The site on this CAP domain-containing protein asks a binder to handle two kinds of chemistry at once. A helix rich in charged and polar side chains lies beside nonpolar loop residues, while a nearby strand offers backbone groups whose hydrogen bonds depend on precise geometry.

Target sequence: MVRFISFARFAAFWVGGAGLLAIASCQEVTSEVLPQLRPAEQPEQSASPSESQPPSPYAELEQAVHTQINQYRAEQGLPPLELNAEMSEIARQHSQAMADGQASFSHDGFEQRGQAIARKIPFRTVAENLAFNQGFADPVTQAVEGWIDSPGHHANIKGNFDLTGIGVVKNEQGEYYLTQLFVKRLLPF

Starting binder, a 91-residue miniprotein: MTEREKELKELGKKLIKEYSEKNGVELISEEEFDRVFDEGPSSPEEAQKKFLAADIAIMALKDLISEKDTEDADDFFVEWYFKNGQVELRQ

The predicted pose of the binder on its target:
Amino acid sequence: MVRFISFARFAAFWVGGAGLLAIASCQEVTSEVLPQLRPAEQPEQSASPSESQPPSPYAELEQAVHTQINQYRAEQGLPPLELNAEMSEIARQHSQAMADGQASFSHDGFEQRGQAIARKIPFRTVAENLAFNQGFADPVTQAVEGWIDSPGHHANIKGNFDLTGIGVVKNEQGEYYLTQLFVKRLLPF
Amino acid sequence: MTEREKELKELGKKLIKEYSEKNGVELISEEEFDRVFDEGPSSPEEAQKKFLAADIAIMALKDLISEKDTEDADDFFVEWYFKNGQVELRQ
Repeated sequence: MVRFISFARFAAFWVGGAGLLAIASCQEVTSEVLPQLRPAEQPEQSASPSESQPPSPYAELEQAVHTQINQYRAEQGLPPLELNAEMSEIARQHSQAMADGQASFSHDGFEQRGQAIARKIPFRTVAENLAFNQGFADPVTQAVEGWIDSPGHHANIKGNFDLTGIGVVKNEQGEYYLTQLFVKRLLPF
Repeated sequence: MTEREKELKELGKKLIKEYSEKNGVELISEEEFDRVFDEGPSSPEEAQKKFLAADIAIMALKDLISEKDTEDADDFFVEWYFKNGQVELRQ
């Protein structure tokens, strides 16, 4: 709900030697709802003792993917992607399902992942890159370099997107499953 | 459409109208909303306009409706948009 609260600004009056009297008028408070489409419903924890989602044990690897992707984008003259926690959770659920053998290594369910994102982040385009590897000392760099060397995945990394989400899961066999989601928001915020 | 889906379509339209009246803007006319819904969009931009109008109004006015109606309406318009909006999915 948006309500107008006008801030009227008043002229300052000179009161000889006694000082300046300024009466602040009501400022416009158009919570212009267009710009007040909820700015990023980040599932950012409002943190009171309310329970939040537990942190991923692979959050550092997810951050490393994000850092390497944005480093590559910067080298290509492209703006950085903003990491979104809700998109990362969606990506992680798919990586978890693949790592547990509940899903094949595939894009199955991609449309449903897109719909889950769209409930909170309206977008025009969504893209997905998947990687699997095992036995590498640096599974993140292996995955990112593999994507860069693959024309389809490379096109997504260089795509006209502004938000990304990254999910990394390792299973008991030492297999890493990585999912990166990309969107271009319909609105700038 | 089920009866619930009809309710959610009408809820979205009512919220769009309420938002537009309160804010002195027109997200989408009632006639355009009905036409795009009933006849389908003639372009991806029309589908995006309808979807955004619903999303804006629902999110702005969610405190006036139940949490369940909010979630159901979001789901309904997202599903409509994926079916009708030529959303680009890149694998």

All structures and outcomes here are computed predictions, plausible but untested by experiment. Each trial is compared with the reference, the best design up to that point.

## Trial 1: L27I

With L27I, predicted binding is much weaker. The binder's L27 sits in a loop and has no steady contact with the target, yet the variant cannot be placed reliably. Branching closer to the backbone might disturb the binder's own fold, but the contacts offer no explanation.

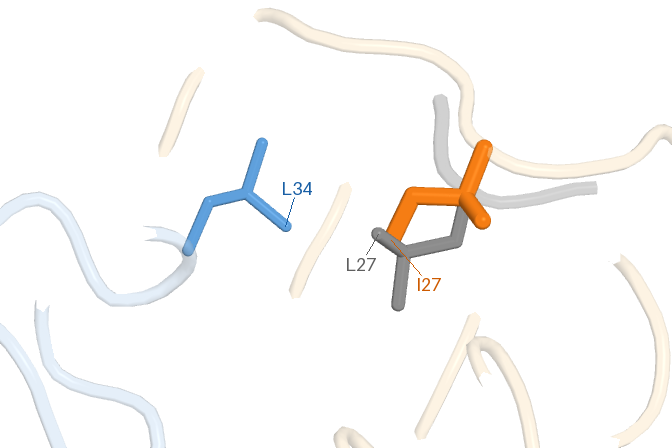
L27I laid onto the reference pose near target L34, with the old side chain gray, the new one orange and the target blue. Here and below, any dashes link polar atoms that lie close in one sampled model; a bond that most other predictions lack is treated as absent in the text.

## Trial 2: F51A/L52V

F51A/L52V is expected to reduce affinity sharply. Both original residues project from binder helix 3 onto target P122, and L52 also reaches target L186 and L187. With both shortened, no dependable binding mode remains. Lost nonpolar coverage is the likely cause, though the two effects cannot be separated.

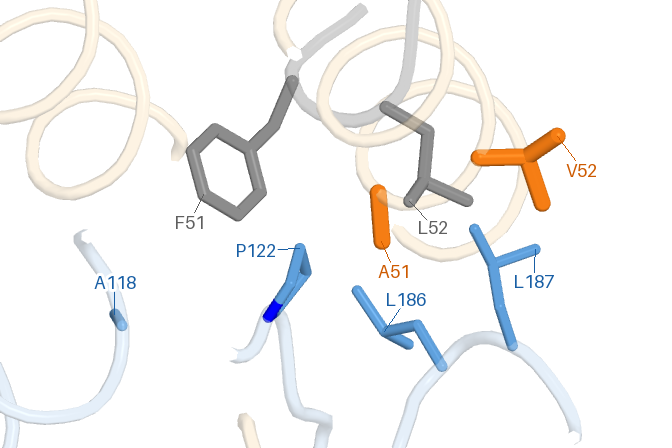
F51A/L52V laid onto the reference pose, with target A118, P122, L186 and L187.

## Trial 3: K22I/K62W

The pair K22I/K62W is computed to be highly unfavorable. Neither lysine, in binder helices 1 and 3 respectively, consistently touches the target. Two charges give way to hydrophobic groups and the binder's placement becomes uncertain, for reasons the contacts do not reveal.

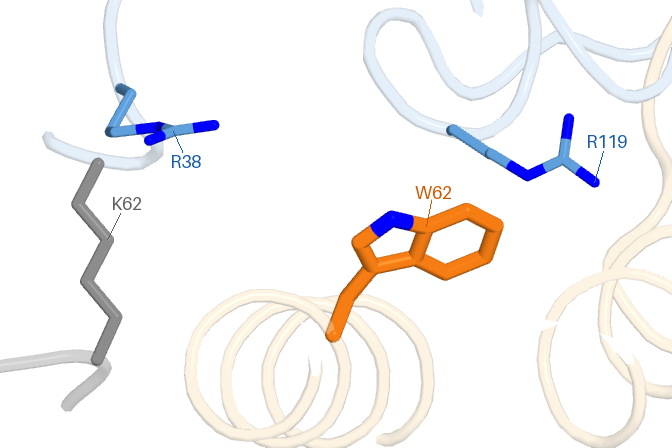
K62W overlaid on the reference pose, with target R38 and R119.

## Trial 4: E88K

E88K makes predicted binding far weaker. In the binder's C-terminal tail, E88 forms backbone hydrogen bonds with the backbone of target R124 and V126, and it both rests against and hydrogen-bonds to target T125. The lysine variant has no well-defined pose. Since lysine has the same backbone groups, the glutamate side chain probably helps seat the tail.

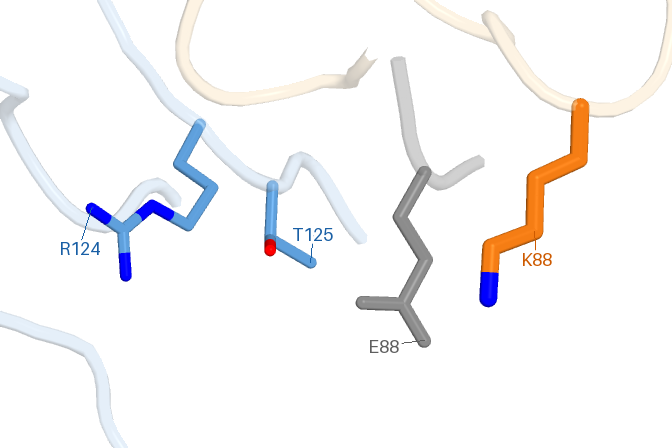
E88K laid onto the reference pose beside target R124 and T125.

## Trial 5: E88M

E88M is expected to reduce affinity greatly as well. Methionine is neutral and of similar length, yet it too leaves the complex poorly defined. Charge reversal therefore cannot account for both results. The shared loss is the carboxylate, which plausibly suits the hydroxyl of target T125 and the positive charge of target R124.

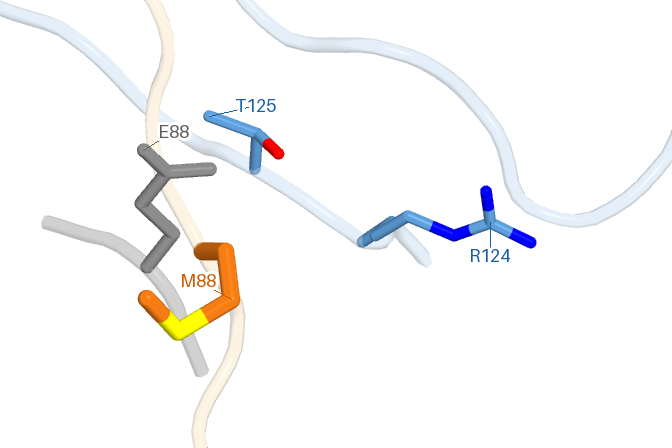
E88M laid onto the reference pose beside target R124 and T125.

## Trial 6: Q86G

With Q86G, predicted binding is much stronger, and this variant replaces the starting design as the reference. The binder's Q86, in the loop after helix 4, has no lasting target contact, and glycine only grazes target R124. The binder repositions, and its D55 leaves target P122. Direct contacts hardly explain the gain; glycine may allow a backbone turn that lets helix and tail fit the target together.

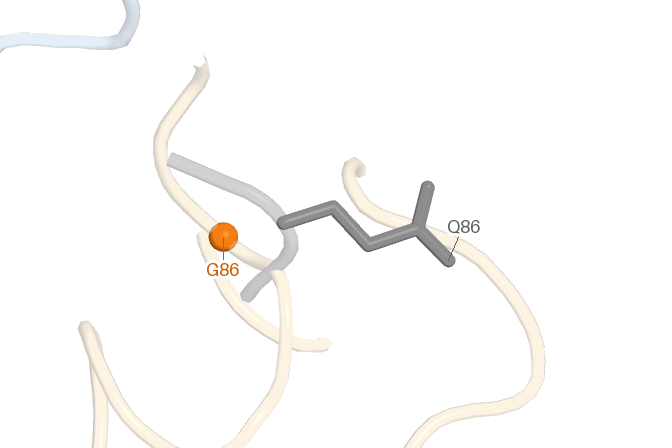
Q86G, with the previous binder laid onto the new pose.

## Trial 7: Q91F

Q91F is computed to be strongly unfavorable. The binder's terminal residue lies against target H107 and F110 as either glutamine or phenylalanine, so the ring finds no new partner. Meanwhile the pose changes and binder F82 loses target A118. Accommodating a rigid ring at the tip may compromise packing elsewhere.

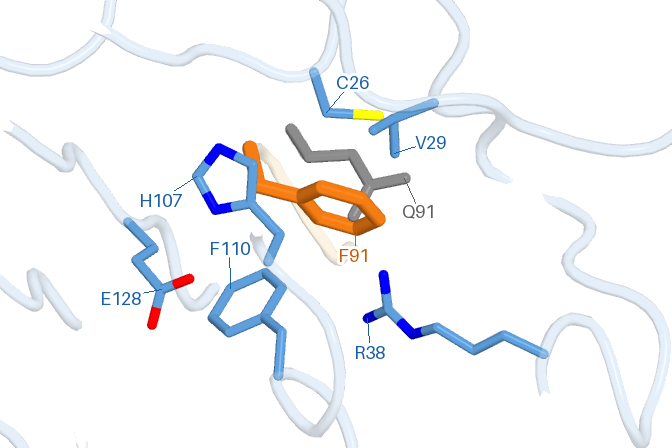
Q91F, with the previous binder laid onto the new pose, among target C26, V29, R38, H107, F110 and E128.

## Trial 8: L52Y

Predicted binding is far weaker for L52Y. In the reference, this helix 3 leucine nestles against target P122 and L187, whereas the tyrosine variant finds no convincing placement. A larger, flat side chain with a polar tip probably fits this nonpolar patch poorly.

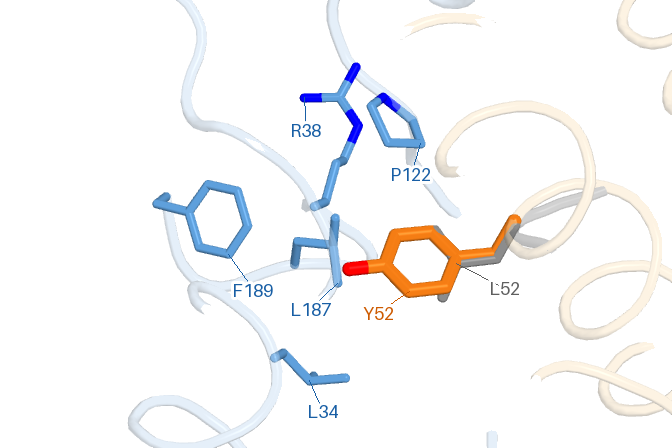
L52Y overlaid on the reference pose, with target L34, R38, P122, L187 and F189.

## Trial 9: Y19F/L52M

Y19F/L52M is expected to reduce affinity substantially. Y19, in binder helix 1, leans on target L37 and hydrogen-bonds to its backbone; phenylalanine lacks the hydroxyl and only brushes that residue. At binder position 52, methionine keeps target L187 but exchanges P122 for L186. The binder moves, bringing its D55 onto target P122 and its I56 onto target L187, without making up the loss. Either substitution could be responsible.

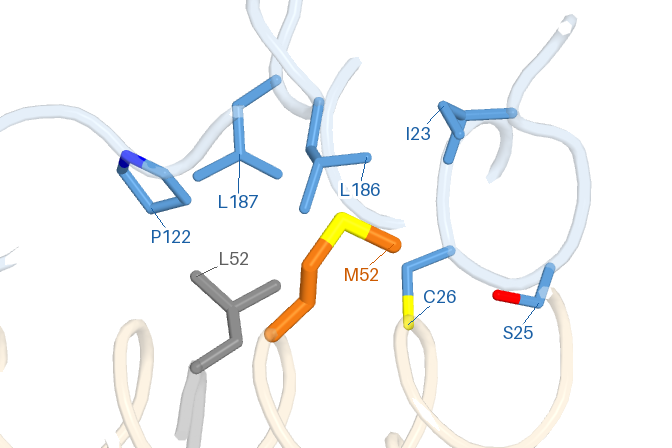
L52M with target I23, S25, C26, P122, L186 and L187.

## Trial 10: D74I

D74I is computed to be favorable and joins Q86G in the reference. The aspartate in binder helix 4 has no stable target partner, while isoleucine lies against target R119 in an adjusted pose. Arginine has a hydrocarbon stem beneath its charged tip, which may explain why a nonpolar neighbor suits it.

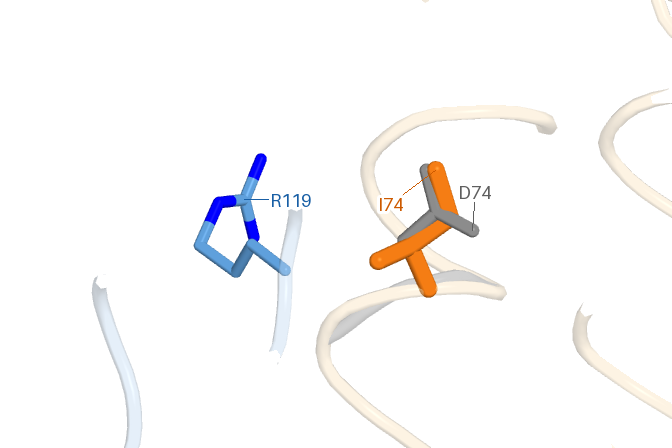
D74I beside target R119, with the previous binder laid onto the new pose.

## Trial 11: K50L/D55F

K50L/D55F is expected to enhance affinity, and both helix 3 substitutions are carried forward. In the preceding reference, binder D55 contacts target R38 and forms a salt bridge with it. As the pose adjusts, phenylalanine instead covers target R119, K120 and P122, whose hydrocarbon portions can support a ring. Binder position 50 makes no steady contact before or after. F55 is thus the more obvious contributor, but no variant isolates it.

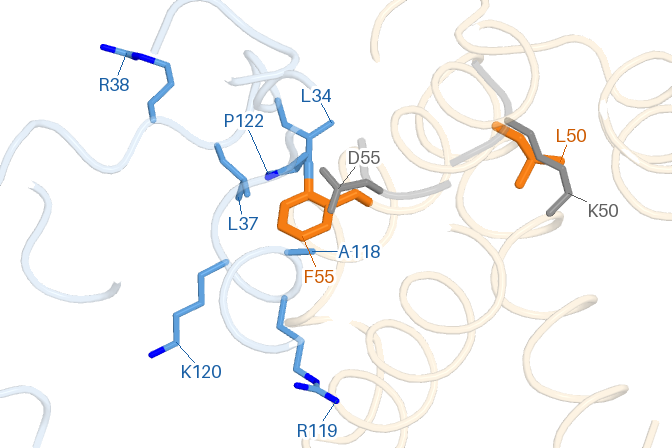
K50L/D55F with target L34, L37, R38, A118, R119, K120 and P122.

## Trial 12: F51L/Y81F

With F51L/Y81F, predicted binding is much weaker. In binder helix 3, the packing of F51 against target P122 gives way to glancing contacts with P122 and L186. In helix 4, Y81 hydrogen-bonds to the backbone of target F123, whereas phenylalanine merely skims target F123 and L186. The pose changes too, and the cost may come from looser packing, the missing hydroxyl or both.

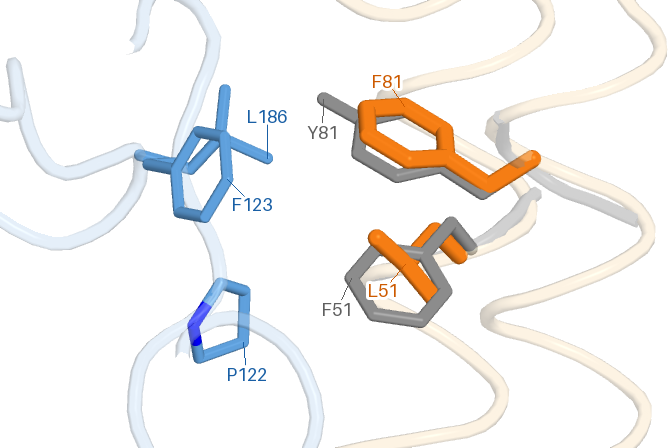
F51L/Y81F, with the previous binder laid onto the new pose, near target P122, F123 and L186.

## Trial 13: I74A

I74A leaves predicted binding about the same, so the reference keeps isoleucine. Alanine still touches target R119. The binder resettles, its E71 gaining a salt bridge to target R119 while its L52 loses target L186. The bulk of isoleucine appears dispensable, although these other changes may mask a cost.

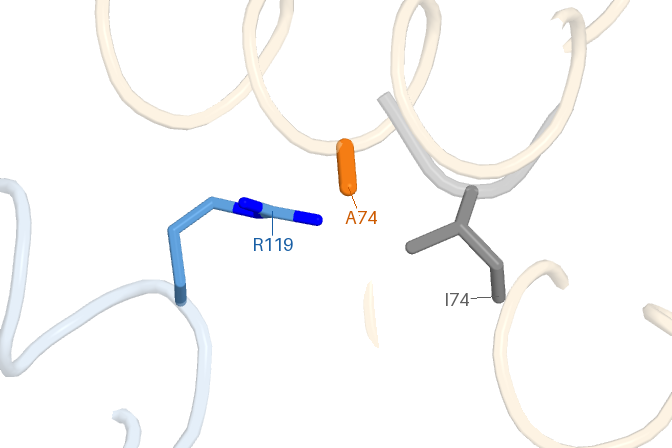
I74A beside target R119.

## Trial 14: F55Y/D75S

F55Y/D75S is computed to be roughly neutral and is not retained. In a shifted pose, binder Y55 keeps target P122 and trades packing against target R119 and K120 for a hydrogen bond to the K120 backbone. In binder helix 4, serine replaces the D75 salt bridge to target R119 with a hydrogen bond. Both exchanges may be tolerable, or their effects may cancel.

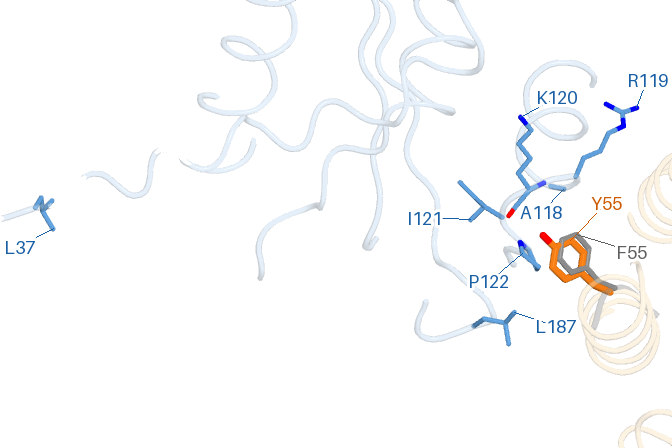
F55Y with target L37, A118, R119, K120, I121, P122 and L187.

## Trial 15: I74R

Expected affinity is essentially unchanged by I74R, and the reference stands. The pose adjusts, and the new arginine lies against target R119 despite their like charges. Isoleucine, alanine and arginine all make this contact and fare similarly, suggesting that the earlier gain owes more to removing aspartate than to any particular replacement.

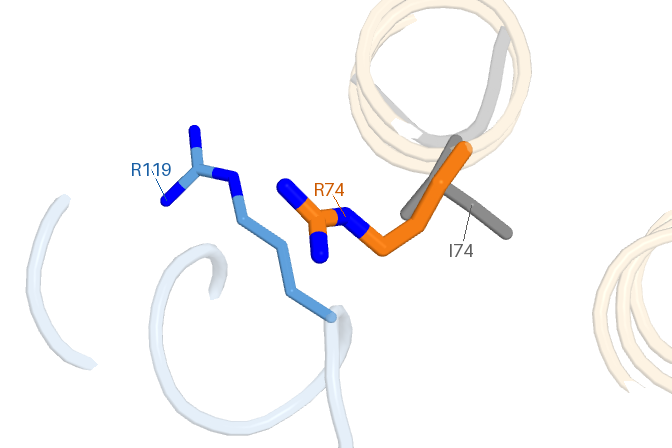
I74R beside target R119.

## Trial 16: F82L/Q91F

F82L/Q91F gives far weaker predicted binding. From binder helix 4, F82 spans target E111, G114, Q115, A118 and F123, while leucine reaches only Q115 and F123. Binder residue 91 keeps target H107 and F110. As the binder moves, its Y81 gains target L186 and its V78 loses target R119. Reduced coverage looks costly, but Q91F alone was already strongly unfavorable in the model, so the share due to F82L is unknown.

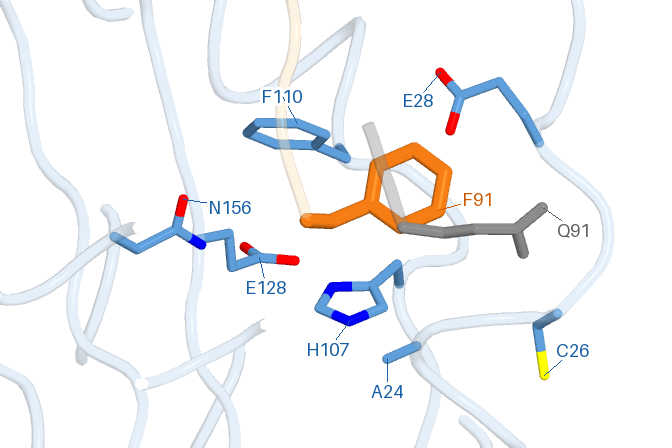
Q91F with target A24, C26, E28, H107, F110, E128 and N156.

## The resulting design

The best design overall carries K50L/D55F/D74I/Q86G. Its interface is confidently modelled, and its predicted binding is much stronger than that of the start.

Final sequence: MTEREKELKELGKKLIKEYSEKNGVELISEEEFDRVFDEGPSSPEEAQKLFLAAFIAIMALKDLISEKDTEDAIDFFVEWYFKNGGVELRQ

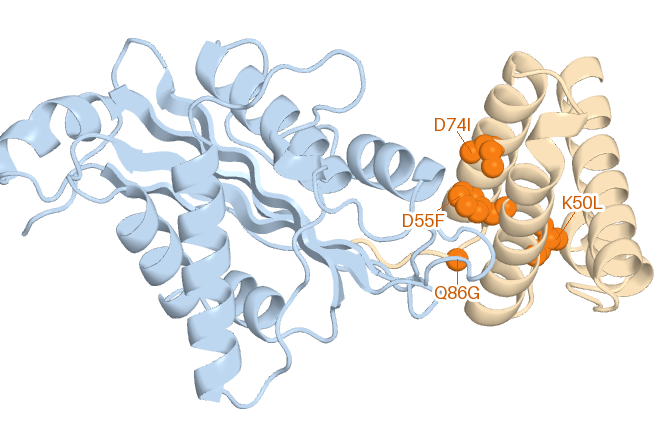
The whole final complex, with the target pale blue, the binder pale orange and the side chains that differ from the start as orange spheres.

## What this target wants

The predictions favor close nonpolar packing from binder helix 3 around target P122, L186 and L187. That means phenylalanine at binder position 51, leucine at 52 and an aromatic ring at 55, the last supported only by paired substitutions. On helix 4, they favor keeping V78 and F82 against the target helix and Y81 bonded to the backbone of target F123, though none was tested alone. Binder position 74, beside target R119, accepts small, branched or positive side chains in preference to aspartate.

In the tail, the predictions favor glycine at binder position 86, glutamate at 88 and glutamine over phenylalanine at 91, with binder E88 and R90 pairing along the backbone of target R124, V126 and E128. They argue against losing the carboxylate at 88, placing tyrosine at 52, and the tested combinations that trim interface rings or remove the hydroxyl of binder Y19 or Y81. Even binder positions without steady target contacts need care, since substitutions there can move predicted affinity a long way in either direction.